# Mutating a minibinder against AraG

The target is the arabinose import ATP-binding protein AraG from Pseudomonadota.

Target sequence: MTTTAPADRAAILQVRGIGKAYGPVTVLQDVDLDVRRGEVLALLGENGAGKSTISSIIAGLVKPTTGTMTWQGQPHAPANPAAALATGIGLIHQEMRLLPDLSVAENVFVGRLPTKGGRVDRALINRLAAEQLHRLGLDIAPTTLVRDLRVAAQQQVEIAKR

Starting minibinder: SNYLYHIAALPMFVVEKIVKELEKEGFEVNVLELDGKEEPAGLYIIIVDFDENKNEEEQIKLVLSKIDKVLKDYYGEGNYRLRYKYQ

Predicted structure:
């Protein structure tokens, strides 16, 4: 937590020694990362497991094998994406656009909406979307309009579309 | 918040413009939003997947130039810090 400060402050997000292994395969080793207020950090690299893994770890999608994180001076070890989002950290993906005037459930099933009597089966999509959101650890009502979500929550809905 | 010590948080439309410019160049882009419950909010990590078949240094330069141009247009030169980490 920062109030009034001199010219330099500790990083608001600190990632220390983060590693991830899936069985015998190591995909991350000894990753350190700092983000400071007033800074835009670009994380660059080849299309592969490393970058997506570190971002997923920070966002609570993946549990690290080793290492620690701090967010705003407090330990950051989210059990799931909803926990990370509650602290203010979420994964956004701009290519996966949602329809802001439709509900979460409608967005999850856009292009494959079940119908009953020629109308969208809203009870079904609301139930199925709630199940999918629950599996991802998200406490989002499936009837919520997407425009009413924070952008990071919108991206979690994009993930749920799978 | 303290006007003397940091750049204002990015509005989402600036982040969206950065992503669009990078996607025009063929990059796959993801963004982490770091929205603390205390002000200022709206810090971002921009995550860019490179084409493994192209030169790494050229892609780094291109990505950074595109991000920097958007930040410069919005904040003005010298009023923001752009940093990168390559993996």

All structures and binding effects here are computed predictions, not experimental measurements.

1. The first candidate, E33R, leaves predicted binding about the same, so the starting design remains the template. Binder Glu33 forms a salt bridge with target Arg150, which arginine could not keep. The model cannot place this candidate reliably, so its contacts offer no explanation.

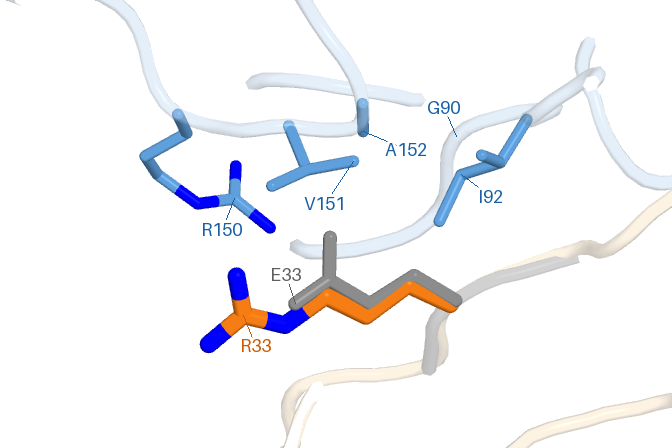
E33R overlaid on the template's pose near target Ile92 and Arg150, with the old side chain gray, the new one orange and target residues blue. Each close-up shows one of several predicted models, with close polar atoms joined by dashes; only those that persist from model to model count as bonds in the text.

2. Together, E38D and E39W make no appreciable difference to predicted binding. Binder Asp38 gains a salt bridge with target Arg37, while the tryptophan finds no lasting partner. The template is unchanged.

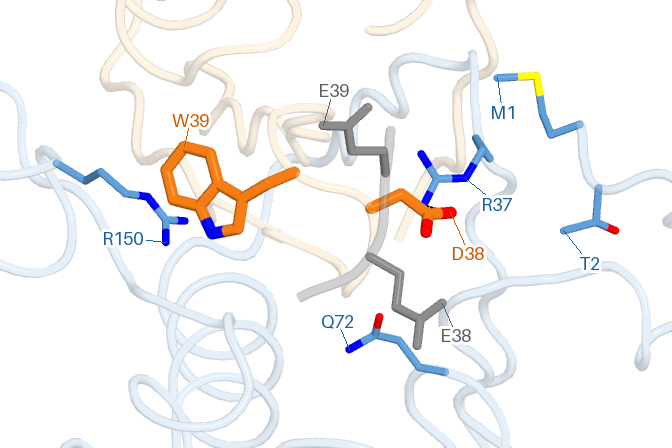
E38D and E39W, with target Arg37, Gln72 and Arg150.

3. With D35F, the binder is about as likely to bind, by the model, and the template stays. Phenylalanine loses the salt bridge to target Arg150 but still lies against it, and the backbone hydrogen bond to target Gly88 survives. The negative charge seems dispensable here.

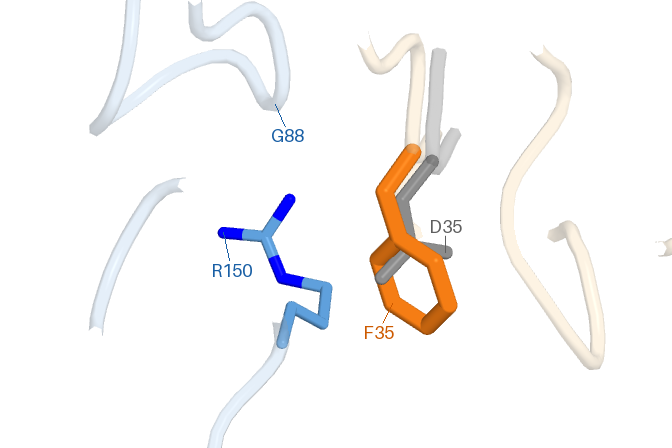
D35F beside target Gly88 and Arg150.

4. Combining E39P, R83L and Y84F is predicted to weaken binding, and all three are dropped. In the template, binder Arg83 forms a salt bridge with target Glu39 and hydrogen-bonds to the backbone of target Asp34. A leucine side chain can do neither, but the pose is uncertain and the other mutations may contribute.

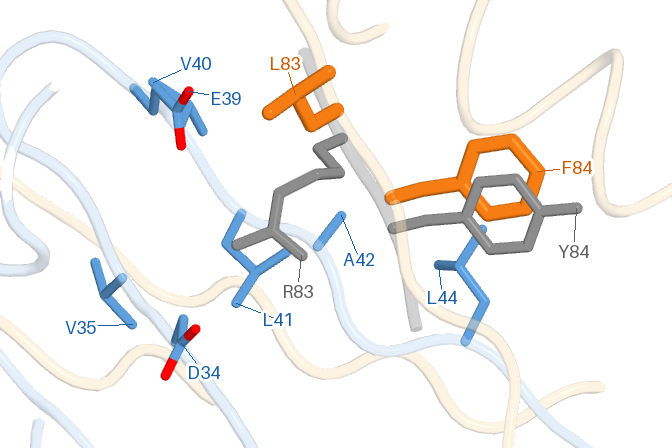
R83L and Y84F, with target Asp34, Glu39, Ala42 and Leu44.

5. The pair Y44W and R83Q also weakens predicted binding and is set aside. Binder Tyr44 had rested against target Ile92, and the new contacts cannot be modelled with confidence. Both candidates lacking binder Arg83 fare worse, which suggests that its charge matters, though neither isolates it.

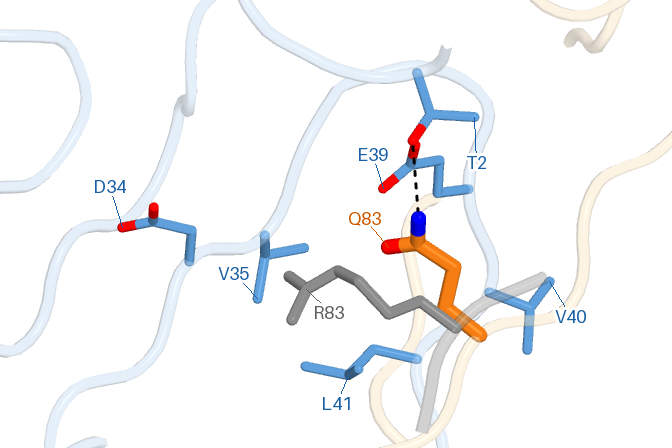
R83Q among target Asp34, Glu39 and Leu41.

6. K85F has little effect on predicted binding and is not kept. Binder Lys85 lies against target Leu43 and hydrogen-bonds to the backbone of target Asp32. Without a dependable pose, we cannot tell what the ring offers in exchange.

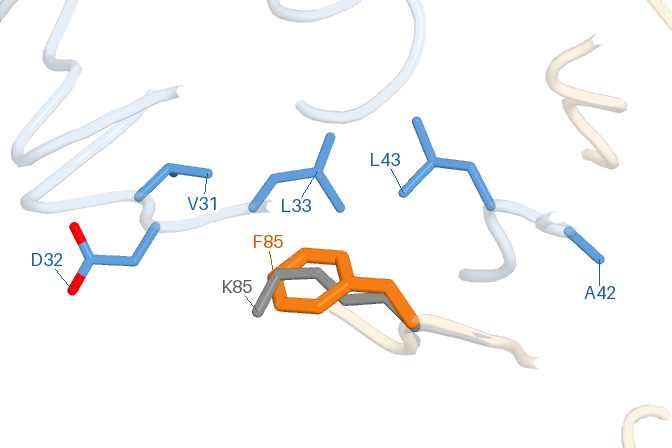
K85F near target Asp32, Leu33 and Leu43.

7. G36P with Q87F is predicted to strengthen binding greatly, and this candidate becomes the template. Where binder Gln87 packed only against target Leu43, phenylalanine also reaches Val31, Gly50, Lys51 and Ile54, keeping its backbone bond to target Leu44. Binder Pro36 settles against target Ile12 and Trp71, where glycine made little contact. Both plausibly bury more nonpolar surface, and their contributions cannot be separated.

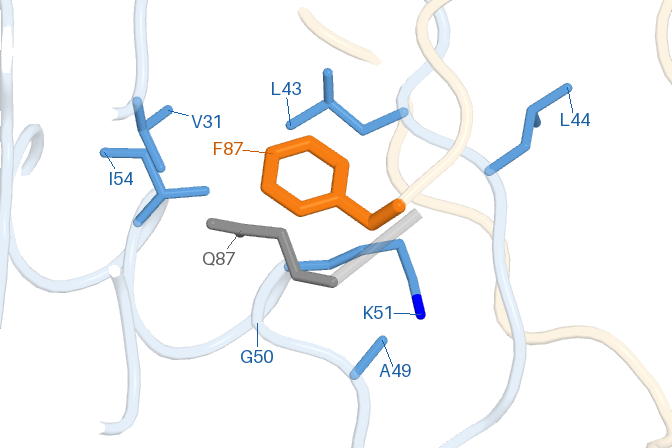
Q87F with target Val31, Leu43, Gly50, Lys51 and Ile54.

8. A candidate carrying F50L and Y86K is far less likely to bind, by the model, and is discarded. Binder Phe50 and Tyr86 both cover target Leu44 and Gly45. Leucine holds on only to Gly45, and lysine merely grazes Leu44, so uncovering that hydrophobic patch is the likely cost.

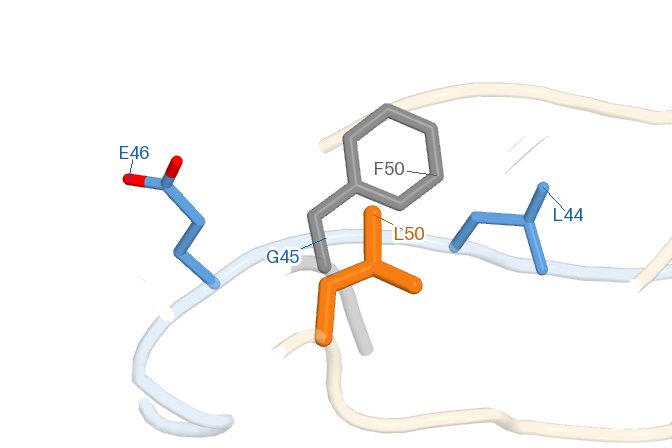
F50L beside target Leu44, Gly45 and Glu46.

9. D35V strengthens predicted binding and joins the template. Valine keeps the backbone bond to target Gly88 but gives up target Arg150. Elsewhere, binder Ala8 meets target Arg37, binder Met12 meets target Ile92, and binder Glu23 hydrogen-bonds to target His93. Since phenylalanine was neutral on an earlier template, valine's compact, branched shape may matter more than removing the charge.

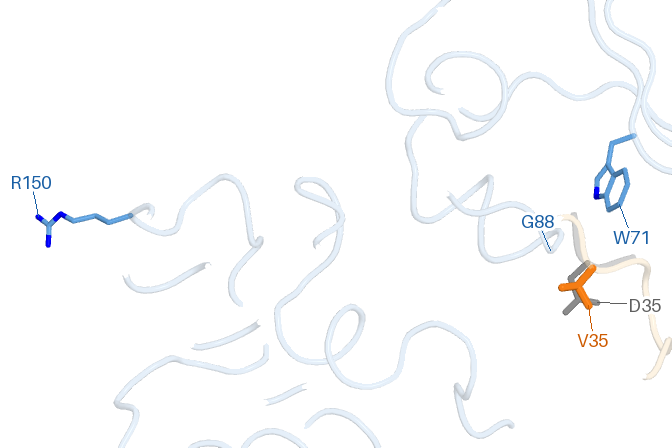
D35V with target Trp71, Gly88 and Arg150.

10. Predicted binding weakens with I47S, so isoleucine stays. It packs against target Leu43 and Lys51, which the small, polar serine scarcely reaches. This strand position appears to need nonpolar bulk.

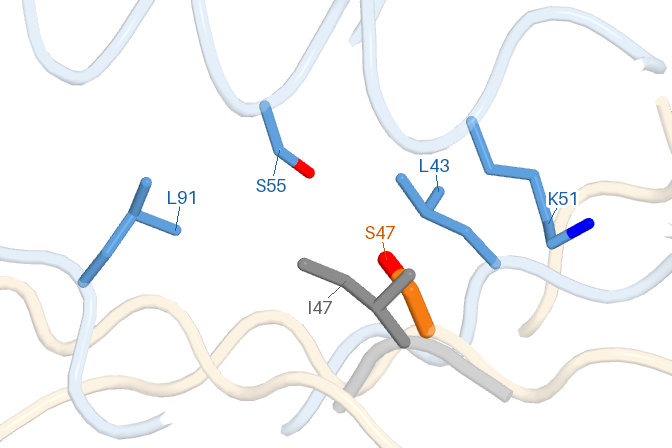
I47S facing target Leu43, Lys51 and Ser55.

11. E33D makes binding less likely, by the model, and is not adopted. Aspartate retains the backbone bond to target Gly90 and the contact with target Ile92, so local contacts do not explain the result. Other binder residues lose contacts with target His93 and Gln94, perhaps reflecting a small shift along this edge.

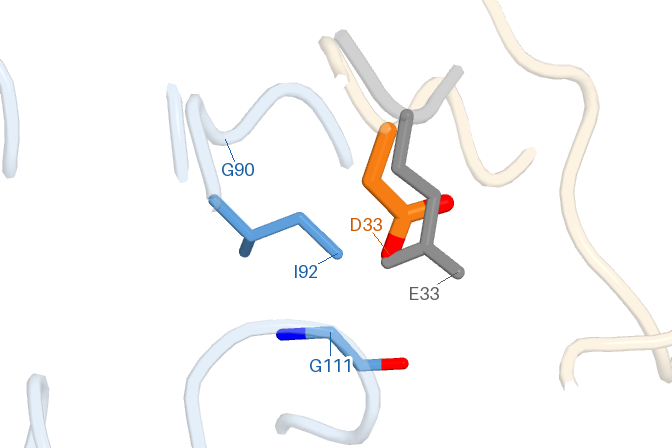
E33D next to target Gly90 and Ile92.

12. The triple mutation E23Q, L43S and K85L is predicted to strengthen binding and gives the next template. Binder Ser43 trades leucine's contact with target Ile12 for hydrogen bonds to the backbone of target Arg36 and Gly38, and neighboring binder Tyr44 gains backbone bonds to target Glu39 and Leu41. Binder Leu85 adds packing against target Leu33 and Leu41, while binder Gln23 loses the bond to target His93. Longer strand pairing and added hydrophobic contact could each contribute.

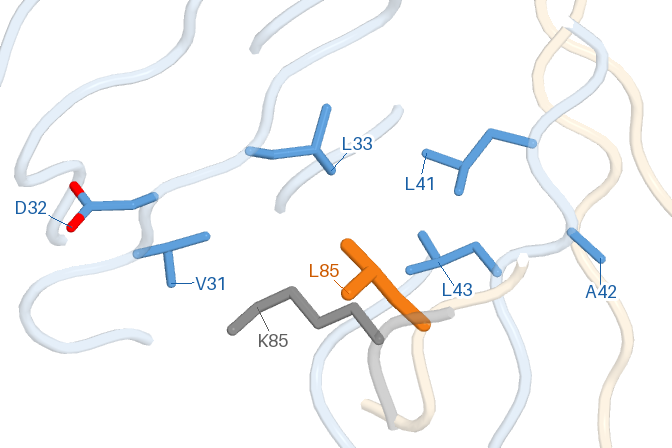
K85L with target Leu33, Leu41 and Ala42.

13. S43D sharply weakens predicted binding, and serine is retained. Aspartate bonds to the target backbone at Gly38 and Glu39 instead of Arg36 and Gly38, and binder Tyr44 loses its backbone bond to target Glu39. A carboxylate cannot donate a hydrogen bond as a hydroxyl does, so it probably fits this turn poorly.

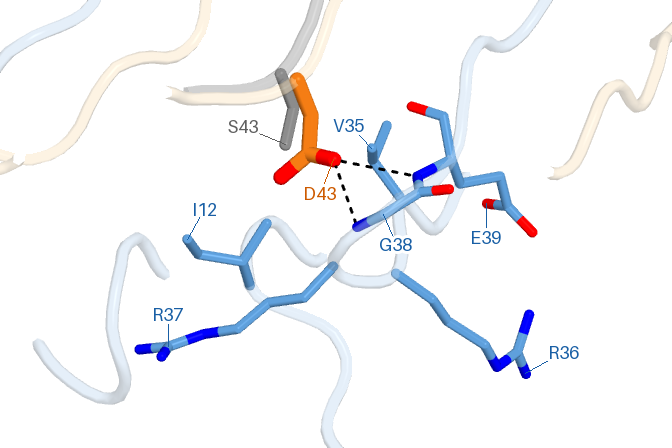
S43D alongside target Arg36, Arg37, Gly38 and Glu39.

14. I7L plus V19L leaves the modelled likelihood of binding essentially unchanged, and neither is kept. Before and after, binder residue 7 only brushes target Gly38, and binder residue 19 has no persistent target contact.

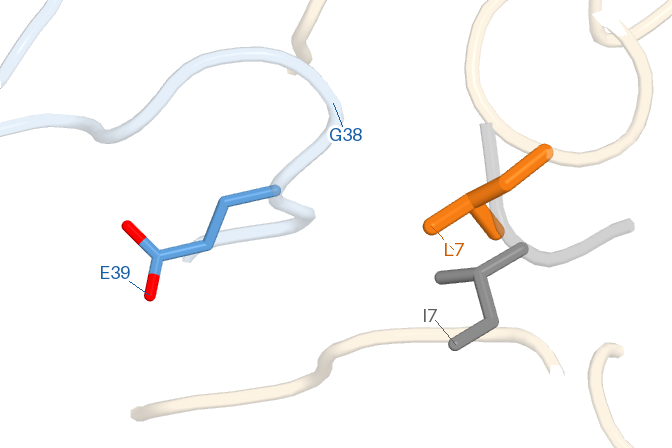
I7L near target Gly38 and Glu39.

15. A8S is likewise neutral for predicted binding, and the template stands. Binder Ala8 no longer has a steady target partner in this template, and serine finds none either.

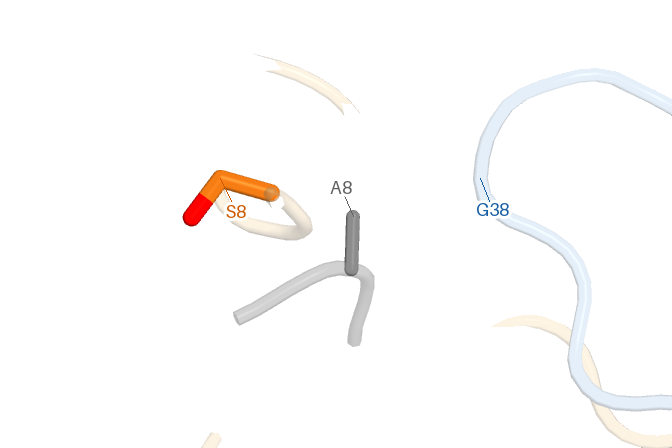
A8S with target Gly38.

16. The charge reversal E52K is predicted to bind about as well as the template and is not carried forward. Binder Glu52 sits close to the like-charged target Glu46. Lysine keeps the contact without forming a salt bridge, which suggests that the apparent repulsion in this loop costs little.

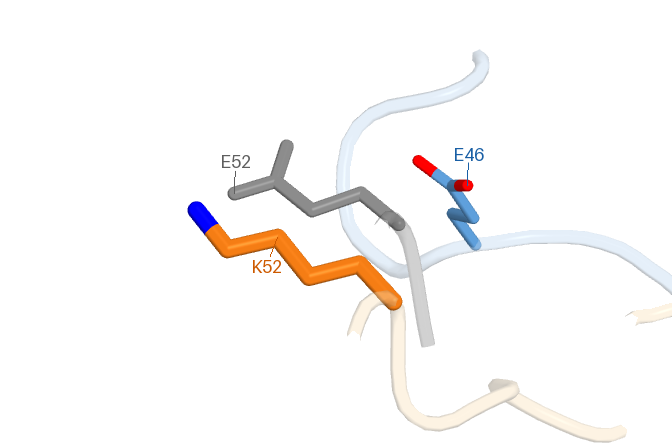
E52K beside target Glu46.

17. F50Y with R81E makes the candidate much less likely to bind, by the model, and both are rejected. Binder Glu81 gains salt bridges with target Arg9 and Arg36 but lies near the negative target Glu39. Binder Tyr50 adds contact with target Glu46, while binder Tyr86 loses its hold on target Leu44. The new repulsion or the disturbed aromatic packing could be responsible.

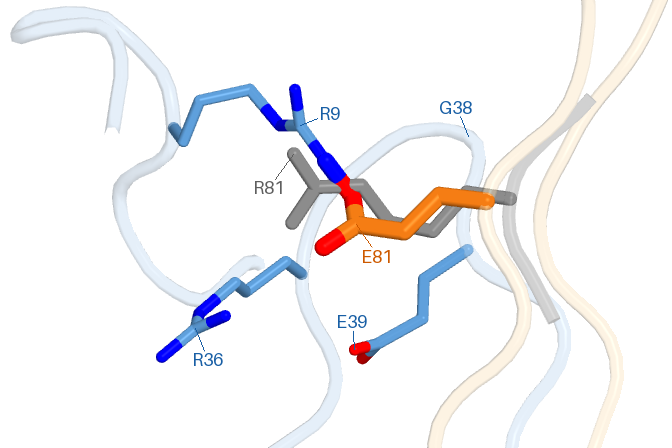
R81E among target Arg9, Arg36 and Glu39.

The best design overall is candidate 12, carrying E23Q, D35V, G36P, L43S, K85L and Q87F. Its interface is confidently modelled, and it is predicted to be far more likely to bind than the starting design.

Final sequence: SNYLYHIAALPMFVVEKIVKELQKEGFEVNVLELVPKEEPAGSYIIIVDFDENKNEEEQIKLVLSKIDKVLKDYYGEGNYRLRYLYF

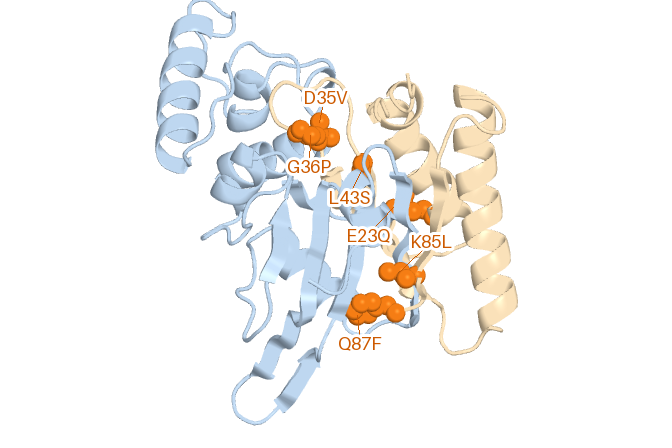
The final complex, with the target pale blue, the binder pale orange and side chains that differ from the start as orange spheres.

The predictions favor a binder that pairs its strands with the target backbone along Glu39 to Gly45 and Gly88 to Ile92, then covers the adjacent nonpolar surface. Binder Leu32, Leu34 and Ile45 through Val48 supply much of that packing, though of these only Ile47 was tested. The favored combinations have aromatic rings at binder positions 50 and 86 over target Leu44, phenylalanine at 87 reaching toward target Ile54, leucine at 85, and proline at 36 against target Trp71.

Around this core, the model prefers the binder to have valine at 35, a small hydrogen-bond donor such as serine at 43, glutamate over aspartate at 33, and probably arginine at 83. It disfavors aspartate at 43, a small polar residue at 47, and the pairs F50L with Y86K and F50Y with R81E. Candidates that add salt bridges at binder positions 38 or 81, or only alter residues with little target contact, show no predicted gain.